Scientist: The target is a serine protease from Actinomadura.

Target sequence: MRISRARARLFAGLMGMAAVACALPAHAEAQEKPVGVYLLTVTPDHGFAVTKRLRCRPDGGTHHAASRACDQLEAADGEIGRIPEQTGMCTLEMAPVRISAEGTWRGRPRHFARDYPNRCLAVRDTGGILFR

Starting minibinder: EAFTDRLFRQYMRAVRQFGRAVRALGGSREFAREYRKFMRDLRRAHRRGASRREFQRISRRFRRKVRNDPGFRRYLARLQQ

Modelled complex:
Amino acid sequence: MRISRARARLFAGLMGMAAVACALPAHAEAQEKPVGVYLLTVTPDHGFAVTKRLRCRPDGGTHHAASRACDQLEAADGEIGRIPEQTGMCTLEMAPVRISAEGTWRGRPRHFARDYPNRCLAVRDTGGILFR
Amino acid sequence: EAFTDRLFRQYMRAVRQFGRAVRALGGSREFAREYRKFMRDLRRAHRRGASRREFQRISRRFRRKVRNDPGFRRYLARLQQ
Repeated sequence: MRISRARARLFAGLMGMAAVACALPAHAEAQEKPVGVYLLTVTPDHGFAVTKRLRCRPDGGTHHAASRACDQLEAADGEIGRIPEQTGMCTLEMAPVRISAEGTWRGRPRHFARDYPNRCLAVRDTGGILFR
Repeated sequence: EAFTDRLFRQYMRAVRQFGRAVRALGGSREFAREYRKFMRDLRRAHRRGASRREFQRISRRFRRKVRNDPGFRRYLARLQQ
């Protein structure tokens, strides 16, 4: 009777796999709430408003460039008005827009709203990314 | 609706940057004349408290007048992808 030892070692290996499987749910539940959350809205004088969600750390939402947007916000302590303006050319089309944001950064409320002569100027004034 | 002082200052800053860029890109003497008229028309409209629609008309009229200027066309090409 020489097979009892081999079977015992195989069962010990399966118990190790079960412990790893249990750890995955606990790891998934360790996902932290984000550092920042924003609703970013562009409202033209004539036309429909468009709102995008931005989540920071981890970065995500519906914003097309969430990681770069979150980098700018982090450097500005979540204050959109502190983001340095981007340099560059803009069109002279007169097509007024309002840009706005509502959100939180590190548990503190953040609000921003400003009118611009066109979207190019709005985007440039706020660092080139958030309202693109 | 009224064109606020903040909007006017932002637009005028952009108009001045535009004028410098078109000159650097080979804007004509006719462009320079139309640009100065455009600046005067914008300032006059602002003093009168003109609507956003009137500023739109002034901008559109200027852009039509200069649409074939070689410096202006080079400026537009730099804005496009």

Colleague: All structures and outcomes here come from computational prediction, not measurement.

Scientist: What is the verdict on Q17E in the binder?

Colleague: Beneficial, as predicted, so it becomes the parent for the next trial. Gln17, in helix 1, hydrogen-bonds to the target's Arg124, and glutamate turns that into a salt bridge. A negative charge of the same reach seems to suit the arginine better.

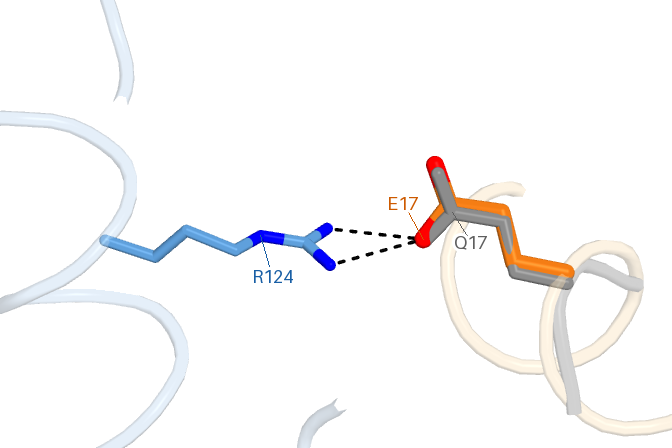
Q17E beside the target's Arg124, with the old side chain gray, the new one orange and target residues blue, as in all close-ups. Only one of the repeated predictions is pictured each time, with dashes for its possible hydrogen bonds; the discussion ignores those that don't recur across predictions.

Scientist: Is the binder improved by Y11L with L79E?

Colleague: It appears not; predicted binding worsens sharply. Tyr11, in helix 1, rests against the target's Leu92, Met94 and Pro117 and hydrogen-bonds to the Leu92 backbone. Leucine loses Leu92 altogether. In the binder's tail, Glu79 keeps the target's Cys90 and Thr91 but gives up Met89. Either substitution could be responsible.

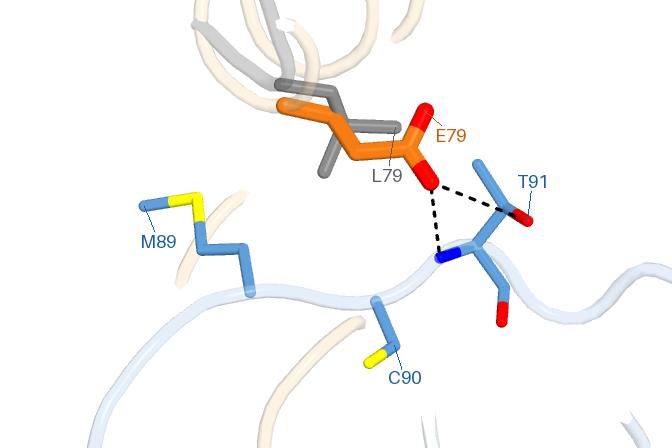
L79E with the target's Met89, Cys90 and Thr91.

Scientist: Is the variant with F18M and Q56R expected to keep, gain or lose binding?

Colleague: Likely to gain it, and this is the new parent. Met18, in helix 1, still covers the target's Leu92. Arg56, in helix 3, stays against the target's Met94 but lacks glutamine's backbone hydrogen bond. The binder's Ala21 and Arg63 now reach Met89 and Leu92 respectively, while its Arg78 leaves Met89. The fit may be closer, but neither substitution can be credited alone.

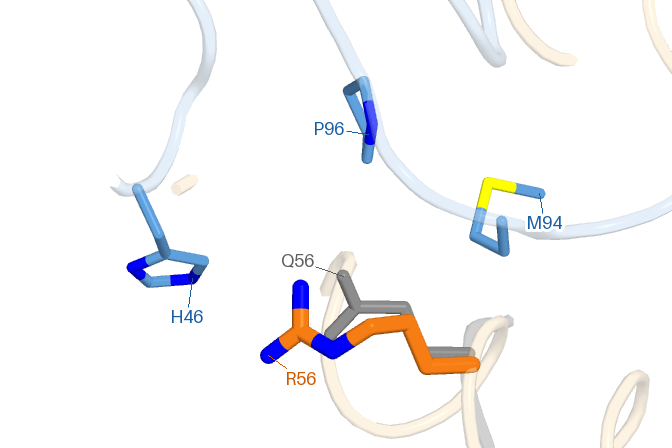
Q56R with the target's His46, Met94 and Pro96.

Scientist: Your verdict on L7V?

Colleague: Neutral in the prediction, so Leu7 stays. Both side chains lie against the target's Asp115, Tyr116 and Pro117, with some contacts gained and others lost elsewhere. A smaller hydrophobic residue apparently suffices at this spot in helix 1.

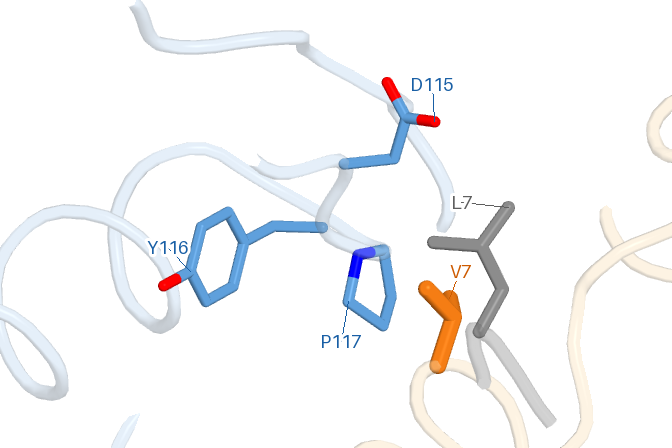
L7V with the target's Asp115, Tyr116 and Pro117.

Scientist: Does Q80R improve the binder?

Colleague: It appears not; predicted binding is about the same, and the parent stands. Gln80, in the tail, hydrogen-bonds to the target's Gln86 and the backbones of Thr87 and Met89. Arginine makes no lasting contact, which suggests those bonds contribute little.

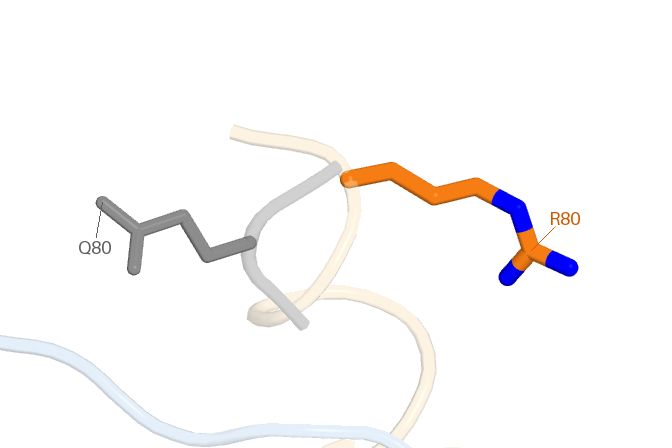
Q80R, with the old binder laid onto the new pose and no target residue near enough to be drawn.

Scientist: Should Y11F keep, gain or lose binding?

Colleague: It is likely to lose binding. Phenylalanine retains the ring's contacts with the target's Leu92, Met94 and Pro117, but cannot hydrogen-bond to the Leu92 backbone. Only the hydroxyl is removed, so this is good evidence that the bond matters.

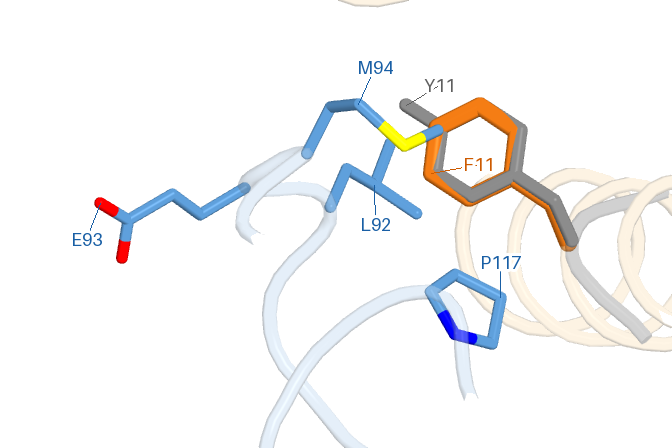
Y11F with the target's Leu92, Glu93, Met94 and Pro117.

Scientist: What is the verdict on Y11V with S59V?

Colleague: Strongly detrimental, by the prediction. Val11 reaches only the target's Pro117. In helix 3, Val59 trades serine's hydrogen bond to the target's Leu92 backbone for contact with Met94. Both positions stop bonding to that backbone, and losing the ring probably adds to the cost.

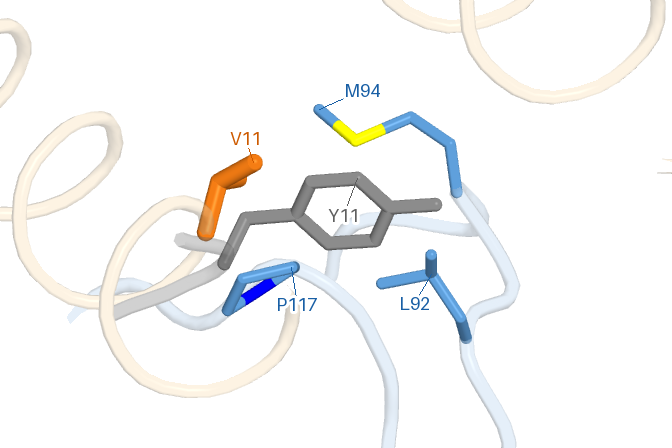
Y11V with the target's Leu92, Met94 and Pro117.

Scientist: Is the binder improved by Y11L with R56V?

Colleague: It appears not; predicted binding is far weaker. Val56 still touches the target's Met94, but Leu11 again misses Leu92. The binder's Ser59 and Arg63 also let go of Leu92, and its Phe55 of Met94. Y11L has now failed with different partners, making it the likelier cause.

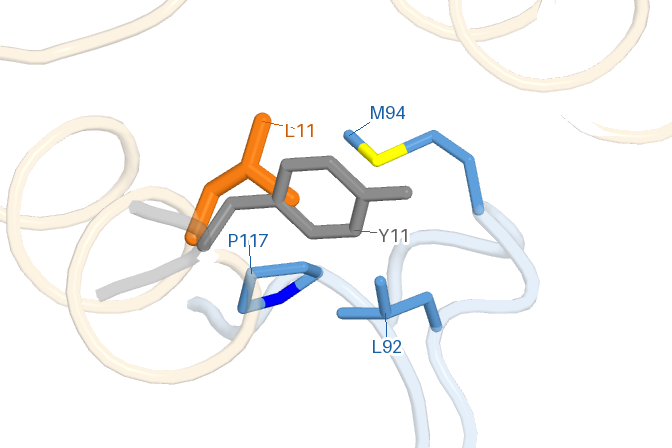
Y11L with the target's Leu92, Met94 and Pro117.

Scientist: Would you expect Y75N to keep, gain or lose binding?

Colleague: Likely to keep it, with no change of parent. Tyr75, in helix 4, leans on the target's Met89 and hydrogen-bonds to the Cys90 backbone. Asparagine keeps only the Met89 contact, so this tyrosine's ring and hydroxyl both look dispensable.

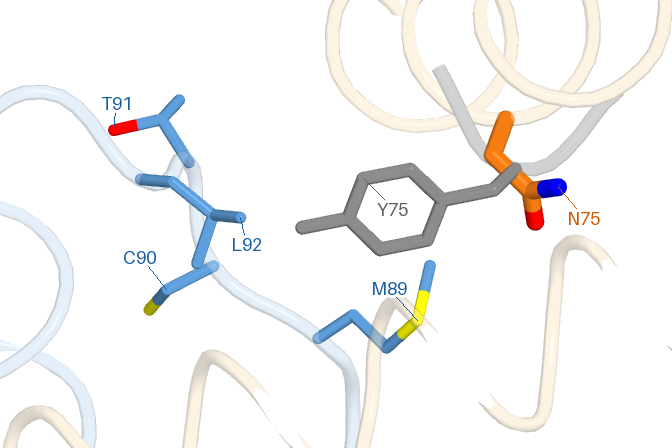
Y75N with the target's Met89, Cys90, Thr91 and Leu92.

Scientist: And the verdict on Y75F with Q81F?

Colleague: Predicted to be neutral, so neither is kept. Phe75 likewise holds the target's Met89 without bonding to Cys90. At the binder's tip, Gln81 only grazes the target's Arg132, whereas Phe81 settles against Cys120. That added contact brings no evident net gain.

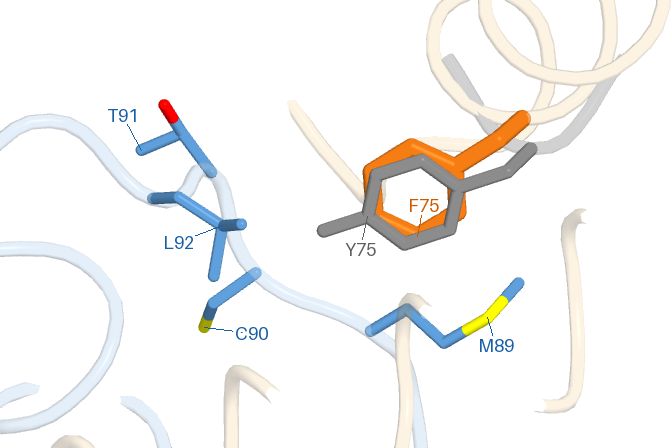
Y75F with the target's Met89, Cys90, Thr91 and Leu92.

Scientist: Does R78G make the binder better?

Colleague: It appears not; the prediction hardly changes, and Arg78 stays. This helix 4 residue has no consistent target contact in the parent, and neither does glycine, so there seems little to lose.

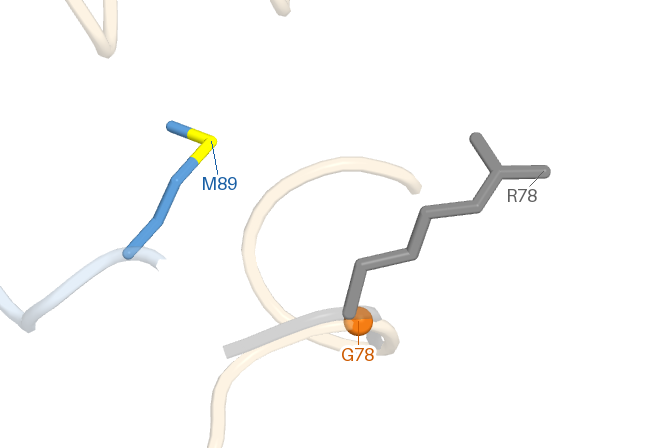
R78G near the target's Met89.

Scientist: Is F38W with Y75K expected to keep, gain or lose binding?

Colleague: Likely to lose a great deal. Phe38, in helix 2, only brushes the target's Leu92. Tryptophan presses against it, while the binder's Val15 and Ser59 lose Leu92 and its Phe55 loses Met94. Lys75 keeps the target's Met89 but not the Cys90 bond, a loss tolerated earlier. I suspect crowding by tryptophan, though lysine's charge could contribute.

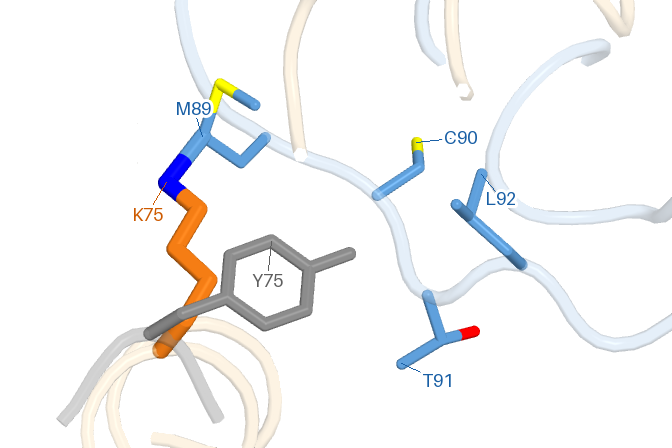
Y75K with the target's Met89, Cys90, Thr91 and Leu92.

Scientist: What is the verdict on A14G with L79F?

Colleague: Very detrimental, as modelled. Ala14, in helix 1, sits against the target's Leu121; glycine loses that and merely skims Leu92. Phe79 retains leucine's contacts with the target's Met89, Cys90 and Thr91. The missing methyl and glycine's tendency to loosen helices are plausible causes, but the bulkier Phe79 is not cleared.

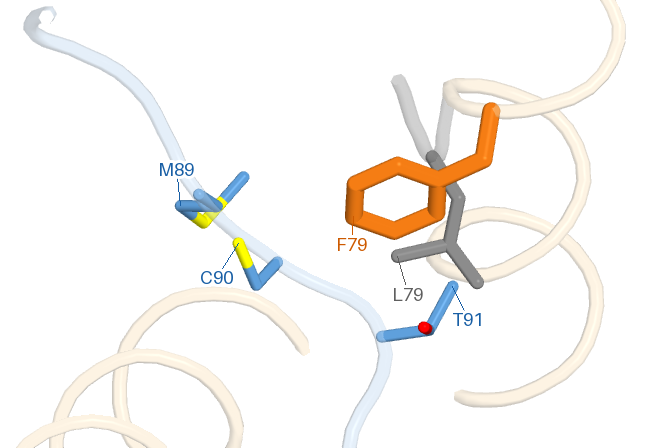
L79F with the target's Met89, Cys90 and Thr91, the old binder laid onto the new pose.

Scientist: Is the binder improved by E17D with R56K?

Colleague: It appears not; predicted binding worsens. Asp17 has the same charge but is shorter, and the salt bridge to the target's Arg124 fades to a marginal contact. Lys56 meets the target's Met94 as arginine does, so lost reach at position 17 is the more evident explanation.

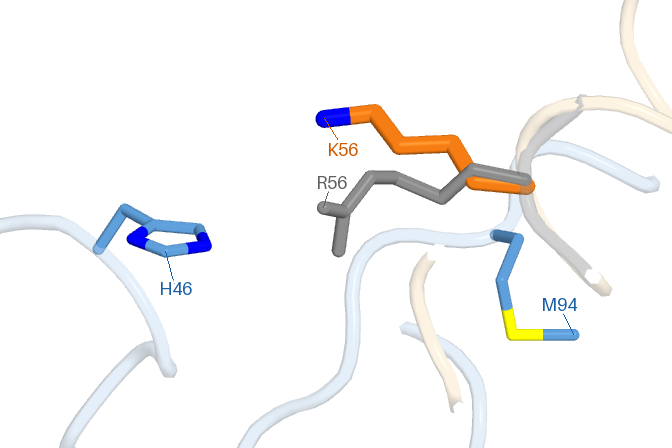
R56K with the target's His46 and Met94.

Scientist: Should Q10S with E17K keep, gain or lose binding?

Colleague: It is likely to lose binding. In helix 1, Gln10 spans the target's Tyr116 and Pro117, while serine touches only Pro117. Lys17 cannot pair with the target's positive Arg124 and lies against Met89 instead. Both losses may count.

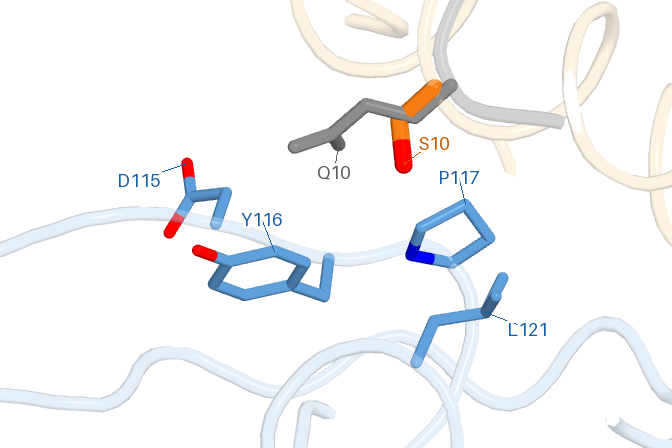
Q10S with the target's Asp115, Tyr116, Pro117 and Leu121.

Scientist: Your verdict on A14W with L79Y?

Colleague: Severely detrimental in the prediction. Trp14 keeps the target's Leu121, adds Met89, Cys90 and Arg124, and hydrogen-bonds to the Thr91 backbone. Yet the binder's Tyr11 and Val15 lose their packing against Leu92, and Tyr79 drops Thr91. The large ring may disturb the central fit, in which case extra contacts do not make up for it.

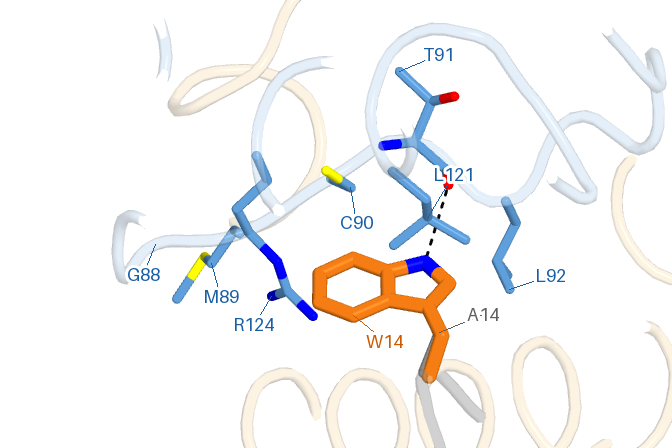
A14W with the target's Gly88 through Leu92, Leu121 and Arg124.

Scientist: Do Q10D and A14T together improve the binder?

Colleague: It appears not; predicted binding is essentially unchanged, so the parent remains. Asp10 gives up the target's Tyr116, keeps Pro117 and forms a salt bridge with Arg114, perhaps an even trade. Thr14 preserves the contact with the target's Leu121, suggesting room for a little more than alanine.

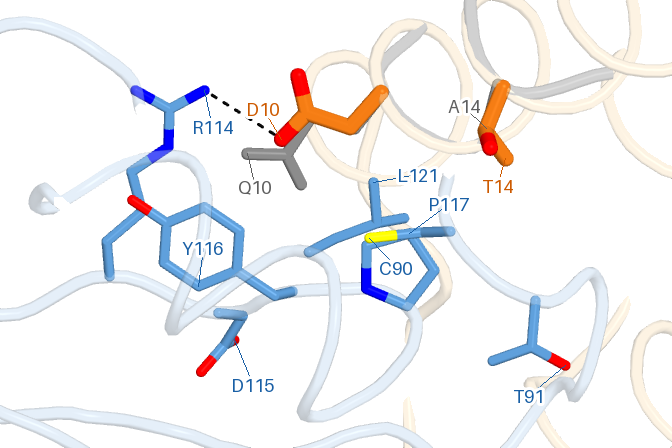
Q10D and A14T with the target's Cys90, Thr91, Arg114 through Pro117, and Leu121.

Scientist: Is R13M with R63Q expected to keep, gain or lose binding?

Colleague: Likely to lose it. Arg13, in helix 1, forms a salt bridge with the target's Glu85, despite lying near the positive Arg124. Methionine makes no stable contact. In helix 3, Gln63 scarcely reaches the target's Leu92, which arginine rests against. Either loss could explain the decline.

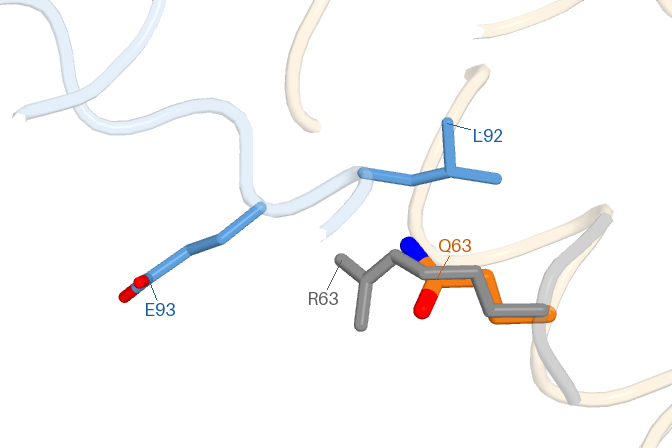
R63Q with the target's Leu92 and Glu93.

Scientist: What is the verdict on R6E with Q10I?

Colleague: Beneficial, by the prediction, and both are carried forward. In helix 1, Arg6 puts a positive charge against the target's Arg114; glutamate keeps the contact and turns repulsion into a salt bridge. Ile10 covers the target's Tyr116 and Pro117 as glutamine does, with a hydrophobic surface that may suit those rings better. Their separate contributions are unknown.

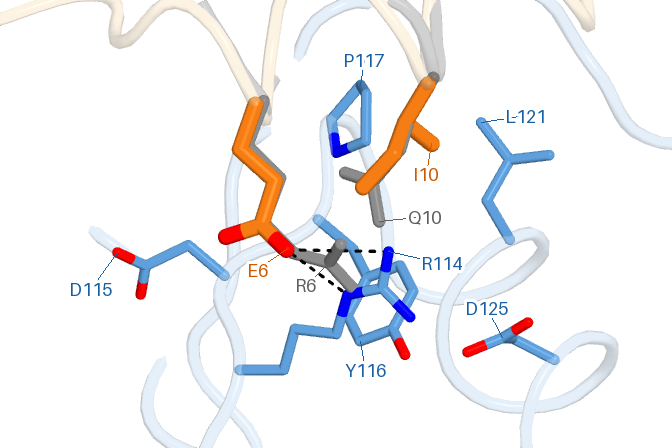
R6E and Q10I with the target's Arg114 through Pro117, Leu121 and Asp125.

Scientist: Which design is best overall?

Colleague: That one, carrying R6E, Q10I, Q17E, F18M and Q56R. It is predicted to bind far better than the start, with a confidently modelled interface.

Final sequence: EAFTDELFRIYMRAVREMGRAVRALGGSREFAREYRKFMRDLRRAHRRGASRREFRRISRRFRRKVRNDPGFRRYLARLQQ

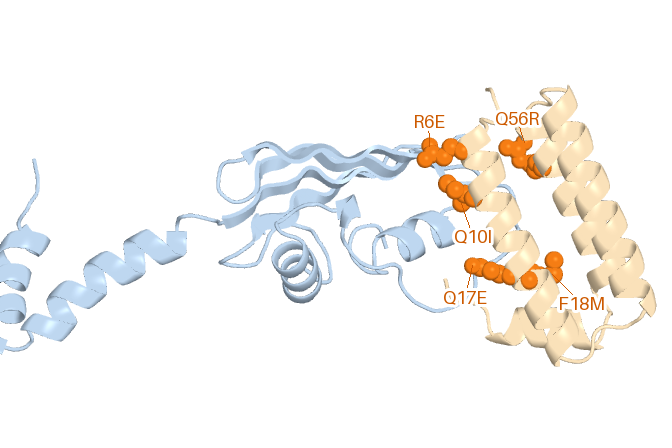
The final complex, with the target pale blue, the binder pale orange and side chains that differ from the start as orange spheres.

Scientist: What does this target want from a binder?

Colleague: The predictions favor a close fit around the target's Leu92, Met94 and Pro117. The binder's Tyr11 is central, supplying both a ring and a hydroxyl for the Leu92 backbone. Every better design also retains Ser59 bonded to that backbone, Val15 against Leu92 and Phe55 against Met94. Hydrophobic residues at binder positions 7 and 10 suit the target's Tyr116 and Pro117, and position 14 seems to need a small side chain, alanine or threonine.

Around that core, they favor opposite charges with enough reach: the binder's Glu17 for Arg124 and, less certainly, Glu6 for Arg114 and Arg13 for Glu85. Binder positions 78, 80 and 81 look tolerant, and 75 accepts asparagine or phenylalanine.

They argue against replacing Tyr11. From paired substitutions, they also caution against shortening Glu17 or reversing its charge, glycine or tryptophan at 14, tryptophan at 38, and replacing Leu79. Above all, they disfavor added bulk that costs the existing hold on the target's Leu92.